Scientist: The target is the phosphate ABC transporter substrate-binding protein from Halioxenophilus aromaticivorans.

Target sequence: MLLTRQRYKRPRSMRLALLLSLYAWPVLAHSEKLYVIVNPTSGVEQLSKNEVVNIYMGRDQTLTRQLTALPIDINAEFPEKGLFYQRLINRDIAEVNSYWVRVMFSGNASPPREVDNYERVKSLIRNNQSTIAYVPEAVLNQLTPEDCKVVYVLNP

Starting minibinder sequence: DDDDDGDDDDDEERRKREFKKITAAFKAFYRRIPDPDLRKFLLKLFKTEAQKKFGDLDGFSLDDLNLD

Structure prediction before any mutation:
């Protein structure tokens, strides 16, 4: 008496779930570091968090004793602007913008210069000793040590 | 006193120039903000602060701030 054994393996749905997981790979821009950079000829090697805050919020208008600071913002349509201020001072863009409206009446400070794209950020960093900017790693990888110096790192 | 009249005119003229510079800086700042609800909020904030600081100026007006 012999038992007939006909079993068919069915495809596992786990392989489809793995493929969907690969397509659902998280956008790393929100989890990535932000790098604060300057022109290498500025003479700045490192900045503390407080020094970056003071420059970007208009409390200190100098990069060095010899150089005026020209802080650069990326266009607010890029997520890095919101991430930068959230990580640096725990404030959203509306709060930062409200701060600057008030400072226009009470101080001799102006908001950072906003530029439309990272090609403009890279051009300014290469060509102006006074500029300070923040960039994600993908943009930093398009620059050489002759183009920029990393002076501070904002972690997630 | 007549001596104060000259100083008051110079000070008022300086404050008028200051308000024009602040308004121009605000307009440049404002036009770069993409969120329309945020733009409306910031415009209201600017008008409130302008009224507080410059509302006593002769000829003060917020009409230049019809930005939308």

Colleague: Every structure and outcome here is predicted, and none comes from a binding measurement.

Scientist: What happens with I22E and E49M together in the binder?

Colleague: The variant ranks far lower than the start, which remains our baseline. Originally, Ile22 in the binder's first helix rests against the target's Met104 and Phe105, and Glu49 in the second helix also meets Phe105. After the mutations, the binder cannot be placed reliably. A charge beside two hydrophobic side chains is plausibly costly, but either mutation could be responsible.

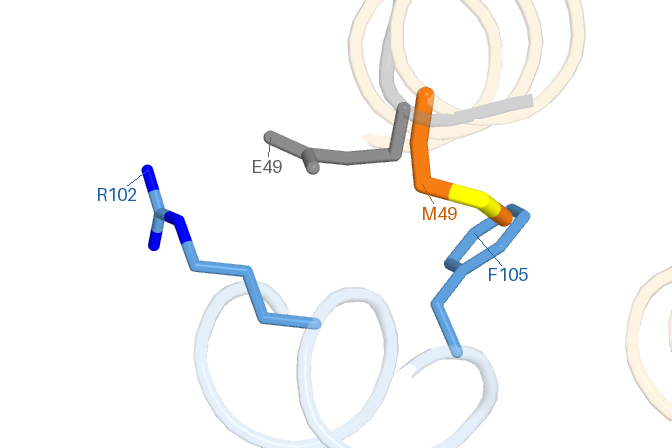
E49M, laid onto the earlier design's pose, with the old side chain gray, the new one orange, and target residues Arg102 and Phe105 blue. These views use one predicted model apiece and draw its polar contacts as dashes; the description keeps to bonds found in a majority of the models.

Scientist: How about R32S, in the first helix?

Colleague: It is computed to be unfavorable. The binder's Arg32 lies against the target's Glu114, whereas serine only grazes it. A long, positive side chain probably suits this acidic neighbor better than a short, neutral one.

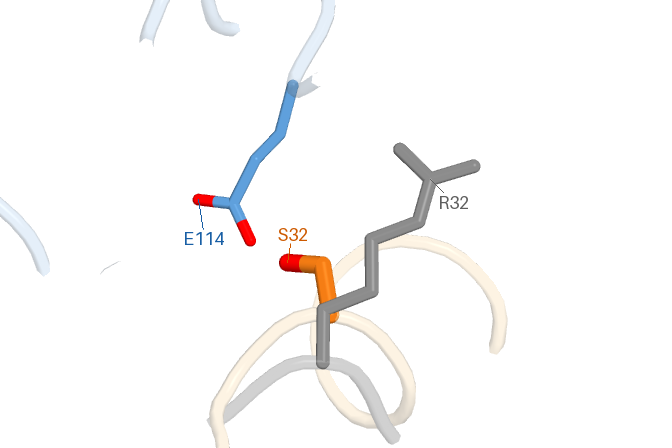
R32S beside the target's Glu114.

Scientist: And E49A by itself?

Colleague: The modelled interface deteriorates sharply. Glutamate contacts the target's Phe105, and with alanine no dependable binding arrangement emerges. Glutamate's methylene groups may cover part of the ring that alanine cannot reach, though that contact hardly explains so large a loss.

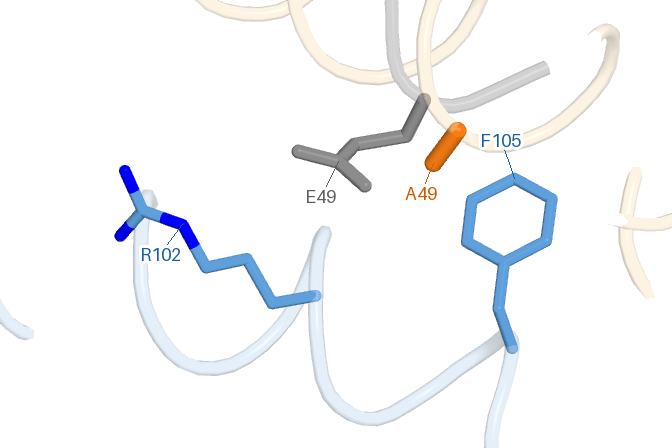
E49A with the target's Arg102 and Phe105.

Scientist: What does I22K do when paired with L42M?

Colleague: That pair ranks much lower. The binder's Leu42, in the second helix, sits against Asn97, Ser98 and Val101 on the target, while Ile22 covers Met104 and Phe105. The variant's placement is too uncertain to assign contacts. Lysine may be a poor match for that nonpolar patch, but its effect cannot be separated from methionine's.

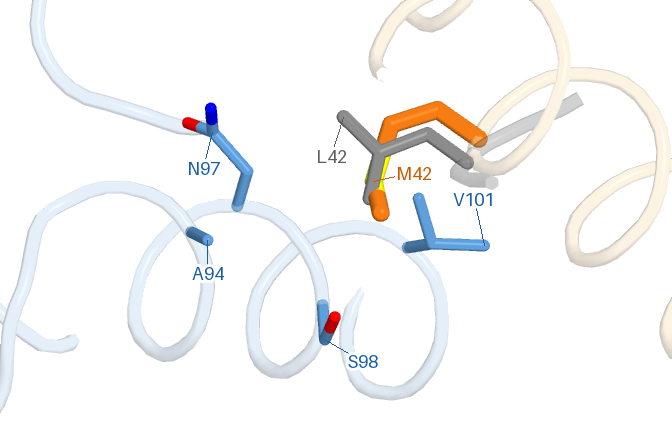
L42M with the target's Ala94, Asn97, Ser98 and Val101.

Scientist: What about P34K, in the loop between the binder's helices?

Colleague: The modelled interface improves, and this variant becomes the baseline. Pro34 only brushes the target's Ala76 and Glu77, and lysine makes no lasting contact, so direct contacts don't explain the gain. A positive charge near Glu77 might help at a distance, or removing proline might relax the loop.

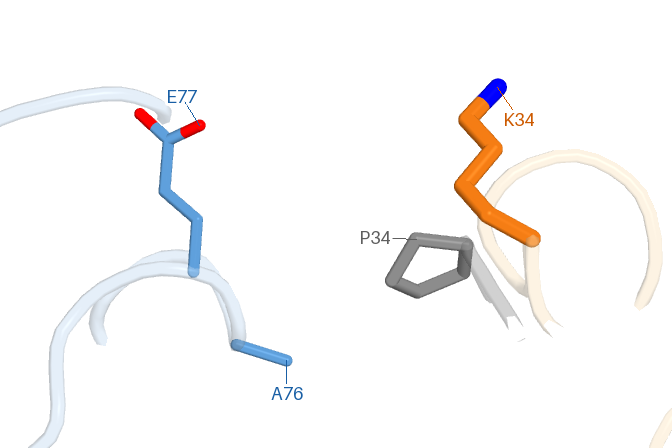
P34K near the target's Ala76 and Glu77.

Scientist: With Lys34 in place, what do F41H and K52E do?

Colleague: Together they are computed to be favorable, and both join the baseline. In the binder's second helix, Phe41 scarcely reaches the target's Ser98, but His41 hydrogen-bonds to it, as a polar ring can with a hydroxyl. Binder position 52 has no persistent contact before or after. Elsewhere, the binder's Arg32 gains a salt bridge to the target's Asp116. These polar links may account for the gain, but neither mutation can be credited alone.

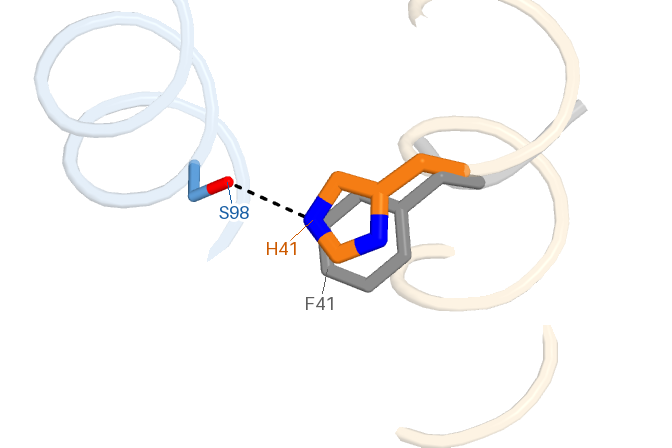
F41H beside the target's Ser98.

Scientist: How does E49P fare?

Colleague: It ranks far below the baseline. Proline still contacts the target's Phe105, and the binder's Lys34 even gains a salt bridge to the target's Glu77, so the contacts leave the drop unexplained. Proline lacks a backbone amide hydrogen and may disturb the helix, on top of removing whatever glutamate supplies.

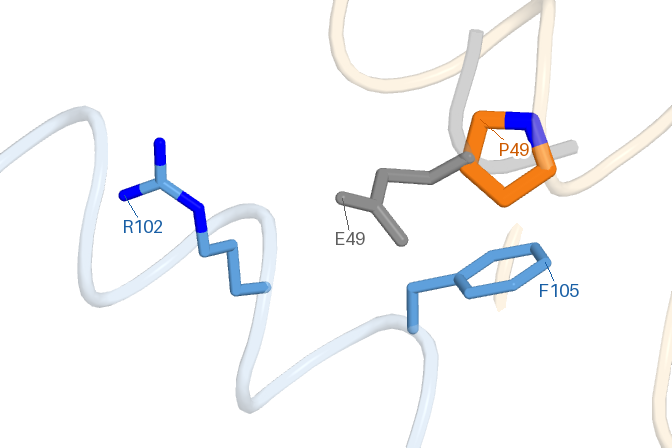
E49P with the target's Arg102 and Phe105.

Scientist: And K44N, also in the second helix?

Colleague: The ranking is essentially unchanged, so Lys44 stays. Neither lysine nor asparagine engages the target consistently, which is presumably why the lost charge matters little.

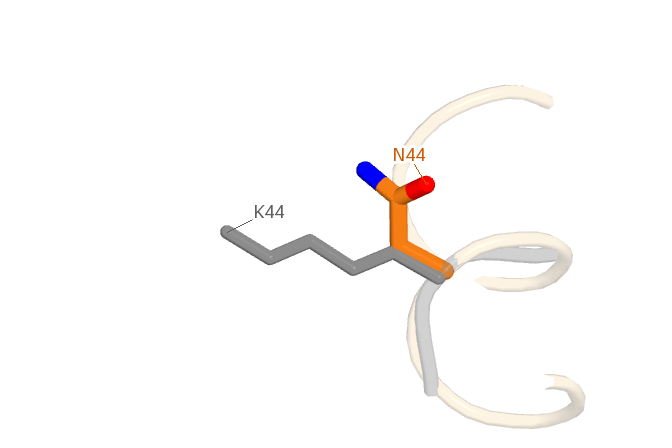
K44N, with no target residue close enough to be drawn.

Scientist: What comes of A25Q, in the first helix?

Colleague: It is computed to be about neutral and is not kept. Alanine just skims the target's Met104, while the longer glutamine settles against it and hydrogen-bonds to the target's Ser110. The cost of ordering a flexible side chain and stripping water from its amide may cancel the benefit of the added contacts.

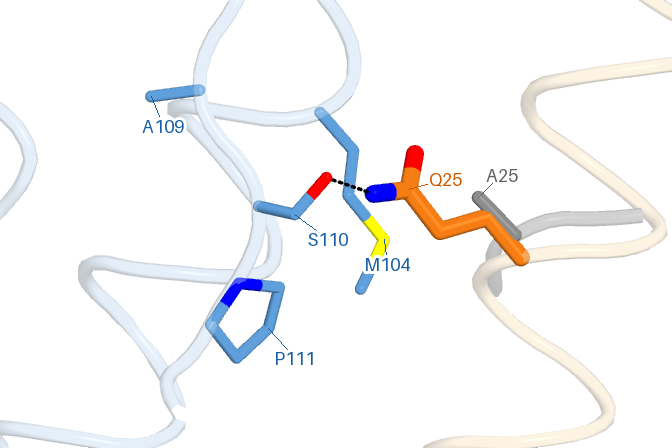
A25Q with the target's Met104, Ala109, Ser110 and Pro111.

Scientist: What about F54Y, in the second helix?

Colleague: This variant ranks about level with the baseline, which keeps Phe54. Either ring lies against the target's Phe105, although the variant loses the hydrogen bond from the binder's Lys53 to that residue's backbone. The preserved aromatic contact may be what counts most here.

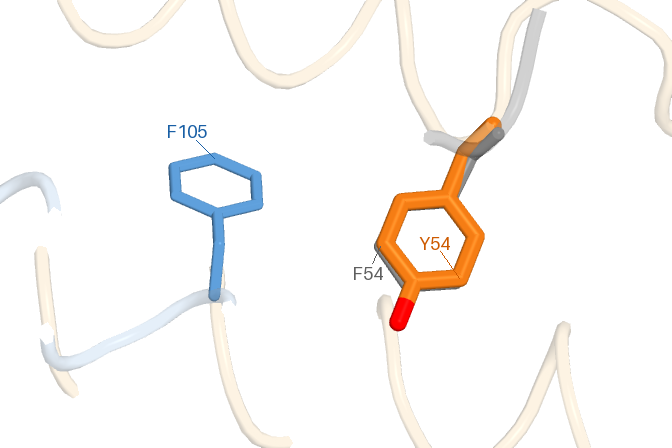
F54Y beside the target's Phe105.

Scientist: What is the effect of E49V?

Colleague: It is computed to be strongly unfavorable. Where glutamate meets the target's Phe105, valine leaves the binder without a trustworthy placement. Its branching near the backbone suits helices poorly, but helix-friendly alanine also ranks far lower. I infer that glutamate's length or charge matters, beyond simply maintaining the helix.

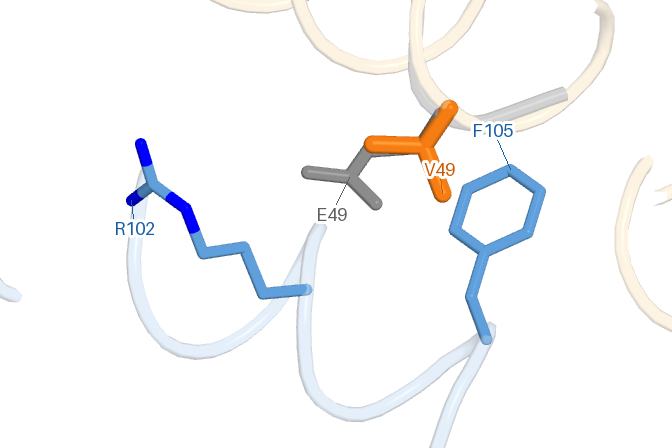
E49V, laid onto the earlier design's pose, with the target's Arg102 and Phe105.

Scientist: And D9P combined with L43I?

Colleague: The modelled interface deteriorates. Neither position 9 in the binder's first helix nor position 43 in its second holds a contact with the target, before or after. However, the binder's Phe46 loses its contact with the target's Val101. That suggests an indirect change in the binder's shape, which this pair cannot assign to one mutation.

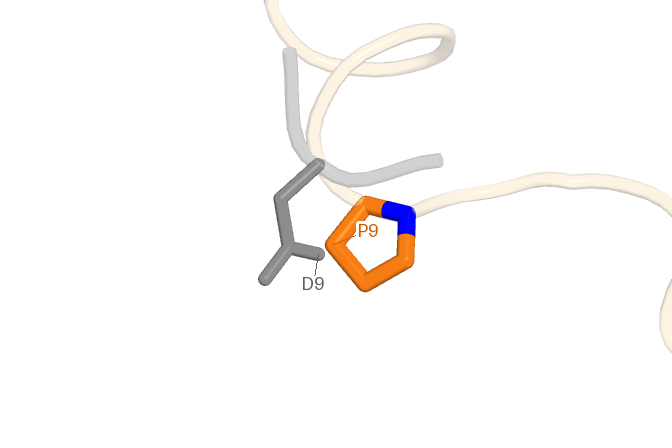
D9P, with no target residue near enough to show.

Scientist: What does F29H do in the first helix?

Colleague: It ranks lower. Phe29 nestles among the target's Asn97, Trp100, Val101, Met104 and Pro111. Histidine keeps Met104 and Pro111 and hydrogen-bonds to Asn97, but gives up Trp100 and Val101. In this largely hydrophobic site, a hydrogen bond apparently cannot repay the lost nonpolar coverage.

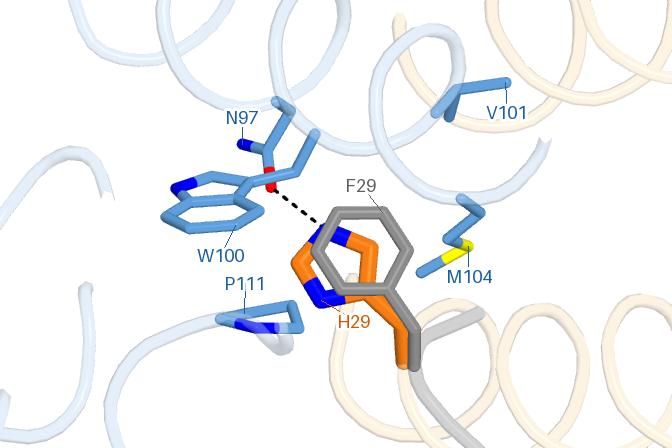
F29H among the target's Asn97, Trp100, Val101, Met104 and Pro111.

Scientist: How about F29D with L42Y?

Colleague: Those mutations are computed to be highly unfavorable. In the baseline, Phe29 fills that same site and Leu42 contacts the target's Asn97 and Ser98, whereas the variant has no well-defined position on the target. Burying a short, charged aspartate is a likely penalty, though tyrosine's bulk could also contribute.

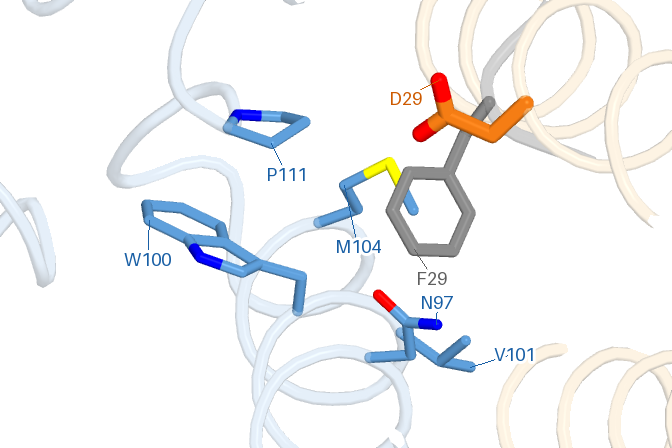
F29D with the target's Asn97, Trp100, Val101, Met104 and Pro111.

Scientist: And K21R, in the first helix?

Colleague: The modelled interface holds about steady, and Lys21 is retained. The swap preserves a positive charge where neither side chain makes a sustained contact with the target.

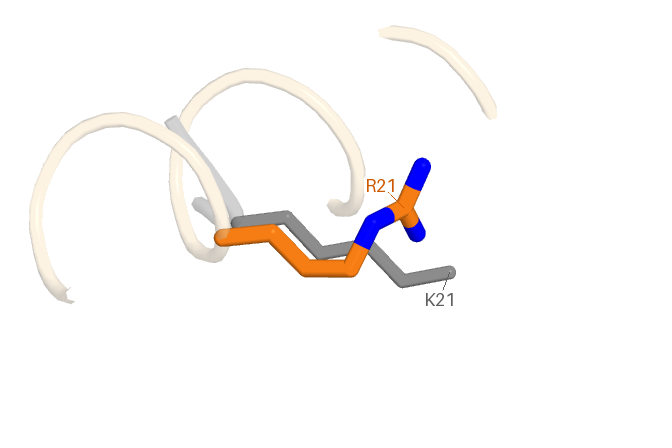
K21R, with no target residue within drawing range.

Scientist: What happens with L42A alone?

Colleague: It ranks about the same, so the baseline keeps leucine. The contacts with the target's Asn97 and Ser98 give way to a faint touch on Val101. Although Leu42 sits in the interface, its bulk seems dispensable. That doesn't tell us whether methionine or tyrosine would fit.

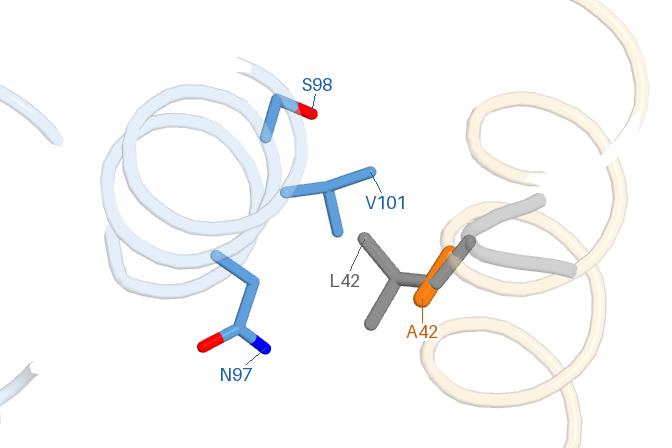
L42A with the target's Asn97, Ser98 and Val101.

Scientist: What about L45E and E49D, both in the second helix?

Colleague: The modelled interface deteriorates greatly. Leu45 lies along the target's Ser98, Val101 and Arg102. Glu45 still contacts Ser98 and Val101, and forms a hydrogen bond to Ser98 and a salt bridge to Arg102. Asp49, like glutamate, meets the target's Phe105. The contacts alone don't account for the drop. Partly burying a charge beside Val101 could be costly, as could shortening residue 49, and the two effects are not separated.

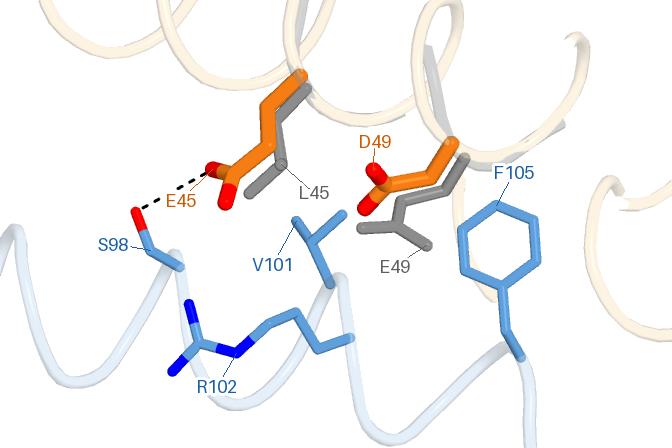
L45E and E49D with the target's Ser98, Val101, Arg102 and Phe105.

Scientist: And L43I on its own?

Colleague: It is computed to be unfavorable, so Leu43 stays. Neither side chain has a stable target contact, but the binder's Arg32 loses its salt bridge to the target's Asp116. Isoleucine's branching may alter how the binder's helices fit together. This mutation could therefore explain the earlier loss alongside D9P, although a different contact disappears there.

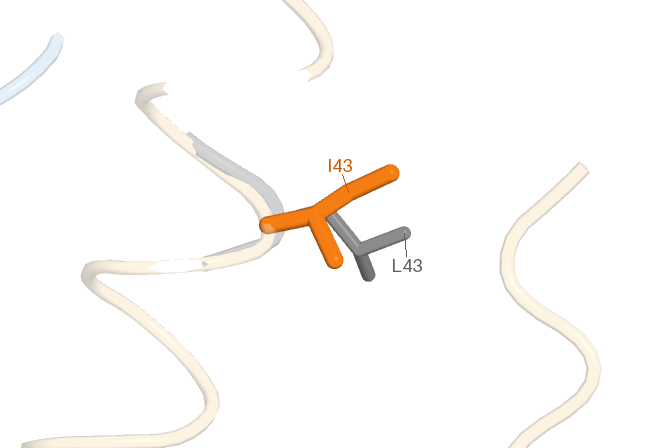
L43I, with no target residue close enough to appear.

Scientist: Which design ranks highest overall?

Colleague: The one carrying P34K, F41H and K52E. It ranks far higher than the start, and its interface is predicted with confidence.

Final sequence: DDDDDGDDDDDEERRKREFKKITAAFKAFYRRIKDPDLRKHLLKLFKTEAQEKFGDLDGFSLDDLNLD

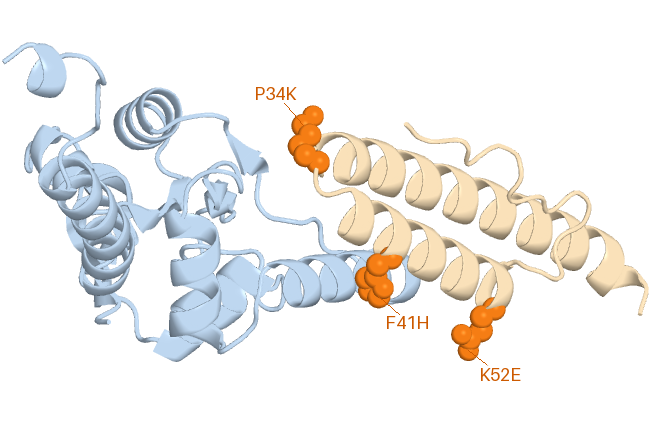
The whole final complex, with the target pale blue, the binder pale orange and the side chains changed by P34K, F41H and K52E as orange spheres.

Scientist: So what does this target want from a binder?

Colleague: The predictions favor hydrophobic coverage of the target helix bearing Trp100, Val101, Met104 and Phe105. The binder supplies it through Ile22, Phe26, Phe29, Leu45, Phe46, Ala50 and Phe54, with Leu38 reaching the target's Ala94. Phenylalanine is preferred to histidine at position 29, while position 54 tolerates tyrosine and position 42 tolerates alanine.

Around that core, they favor the binder's Arg32 facing the target's Glu114 and Asp116, lysine at loop position 34, and His41 bonding to the target's Ser98, a gain seen only together with Glu52. They strongly favor keeping Glu49 beside the target's Phe105, since alanine, proline and valine each rank far lower.

They disfavor serine at binder position 32 and isoleucine at 43, even though the latter has no steady contact of its own. Charges at 22, 29 and 45 also look risky, although that evidence comes only from paired mutations. An added hydrogen bond or salt bridge does not by itself improve predicted binding, especially when it comes at the expense of a well-placed hydrophobic side chain.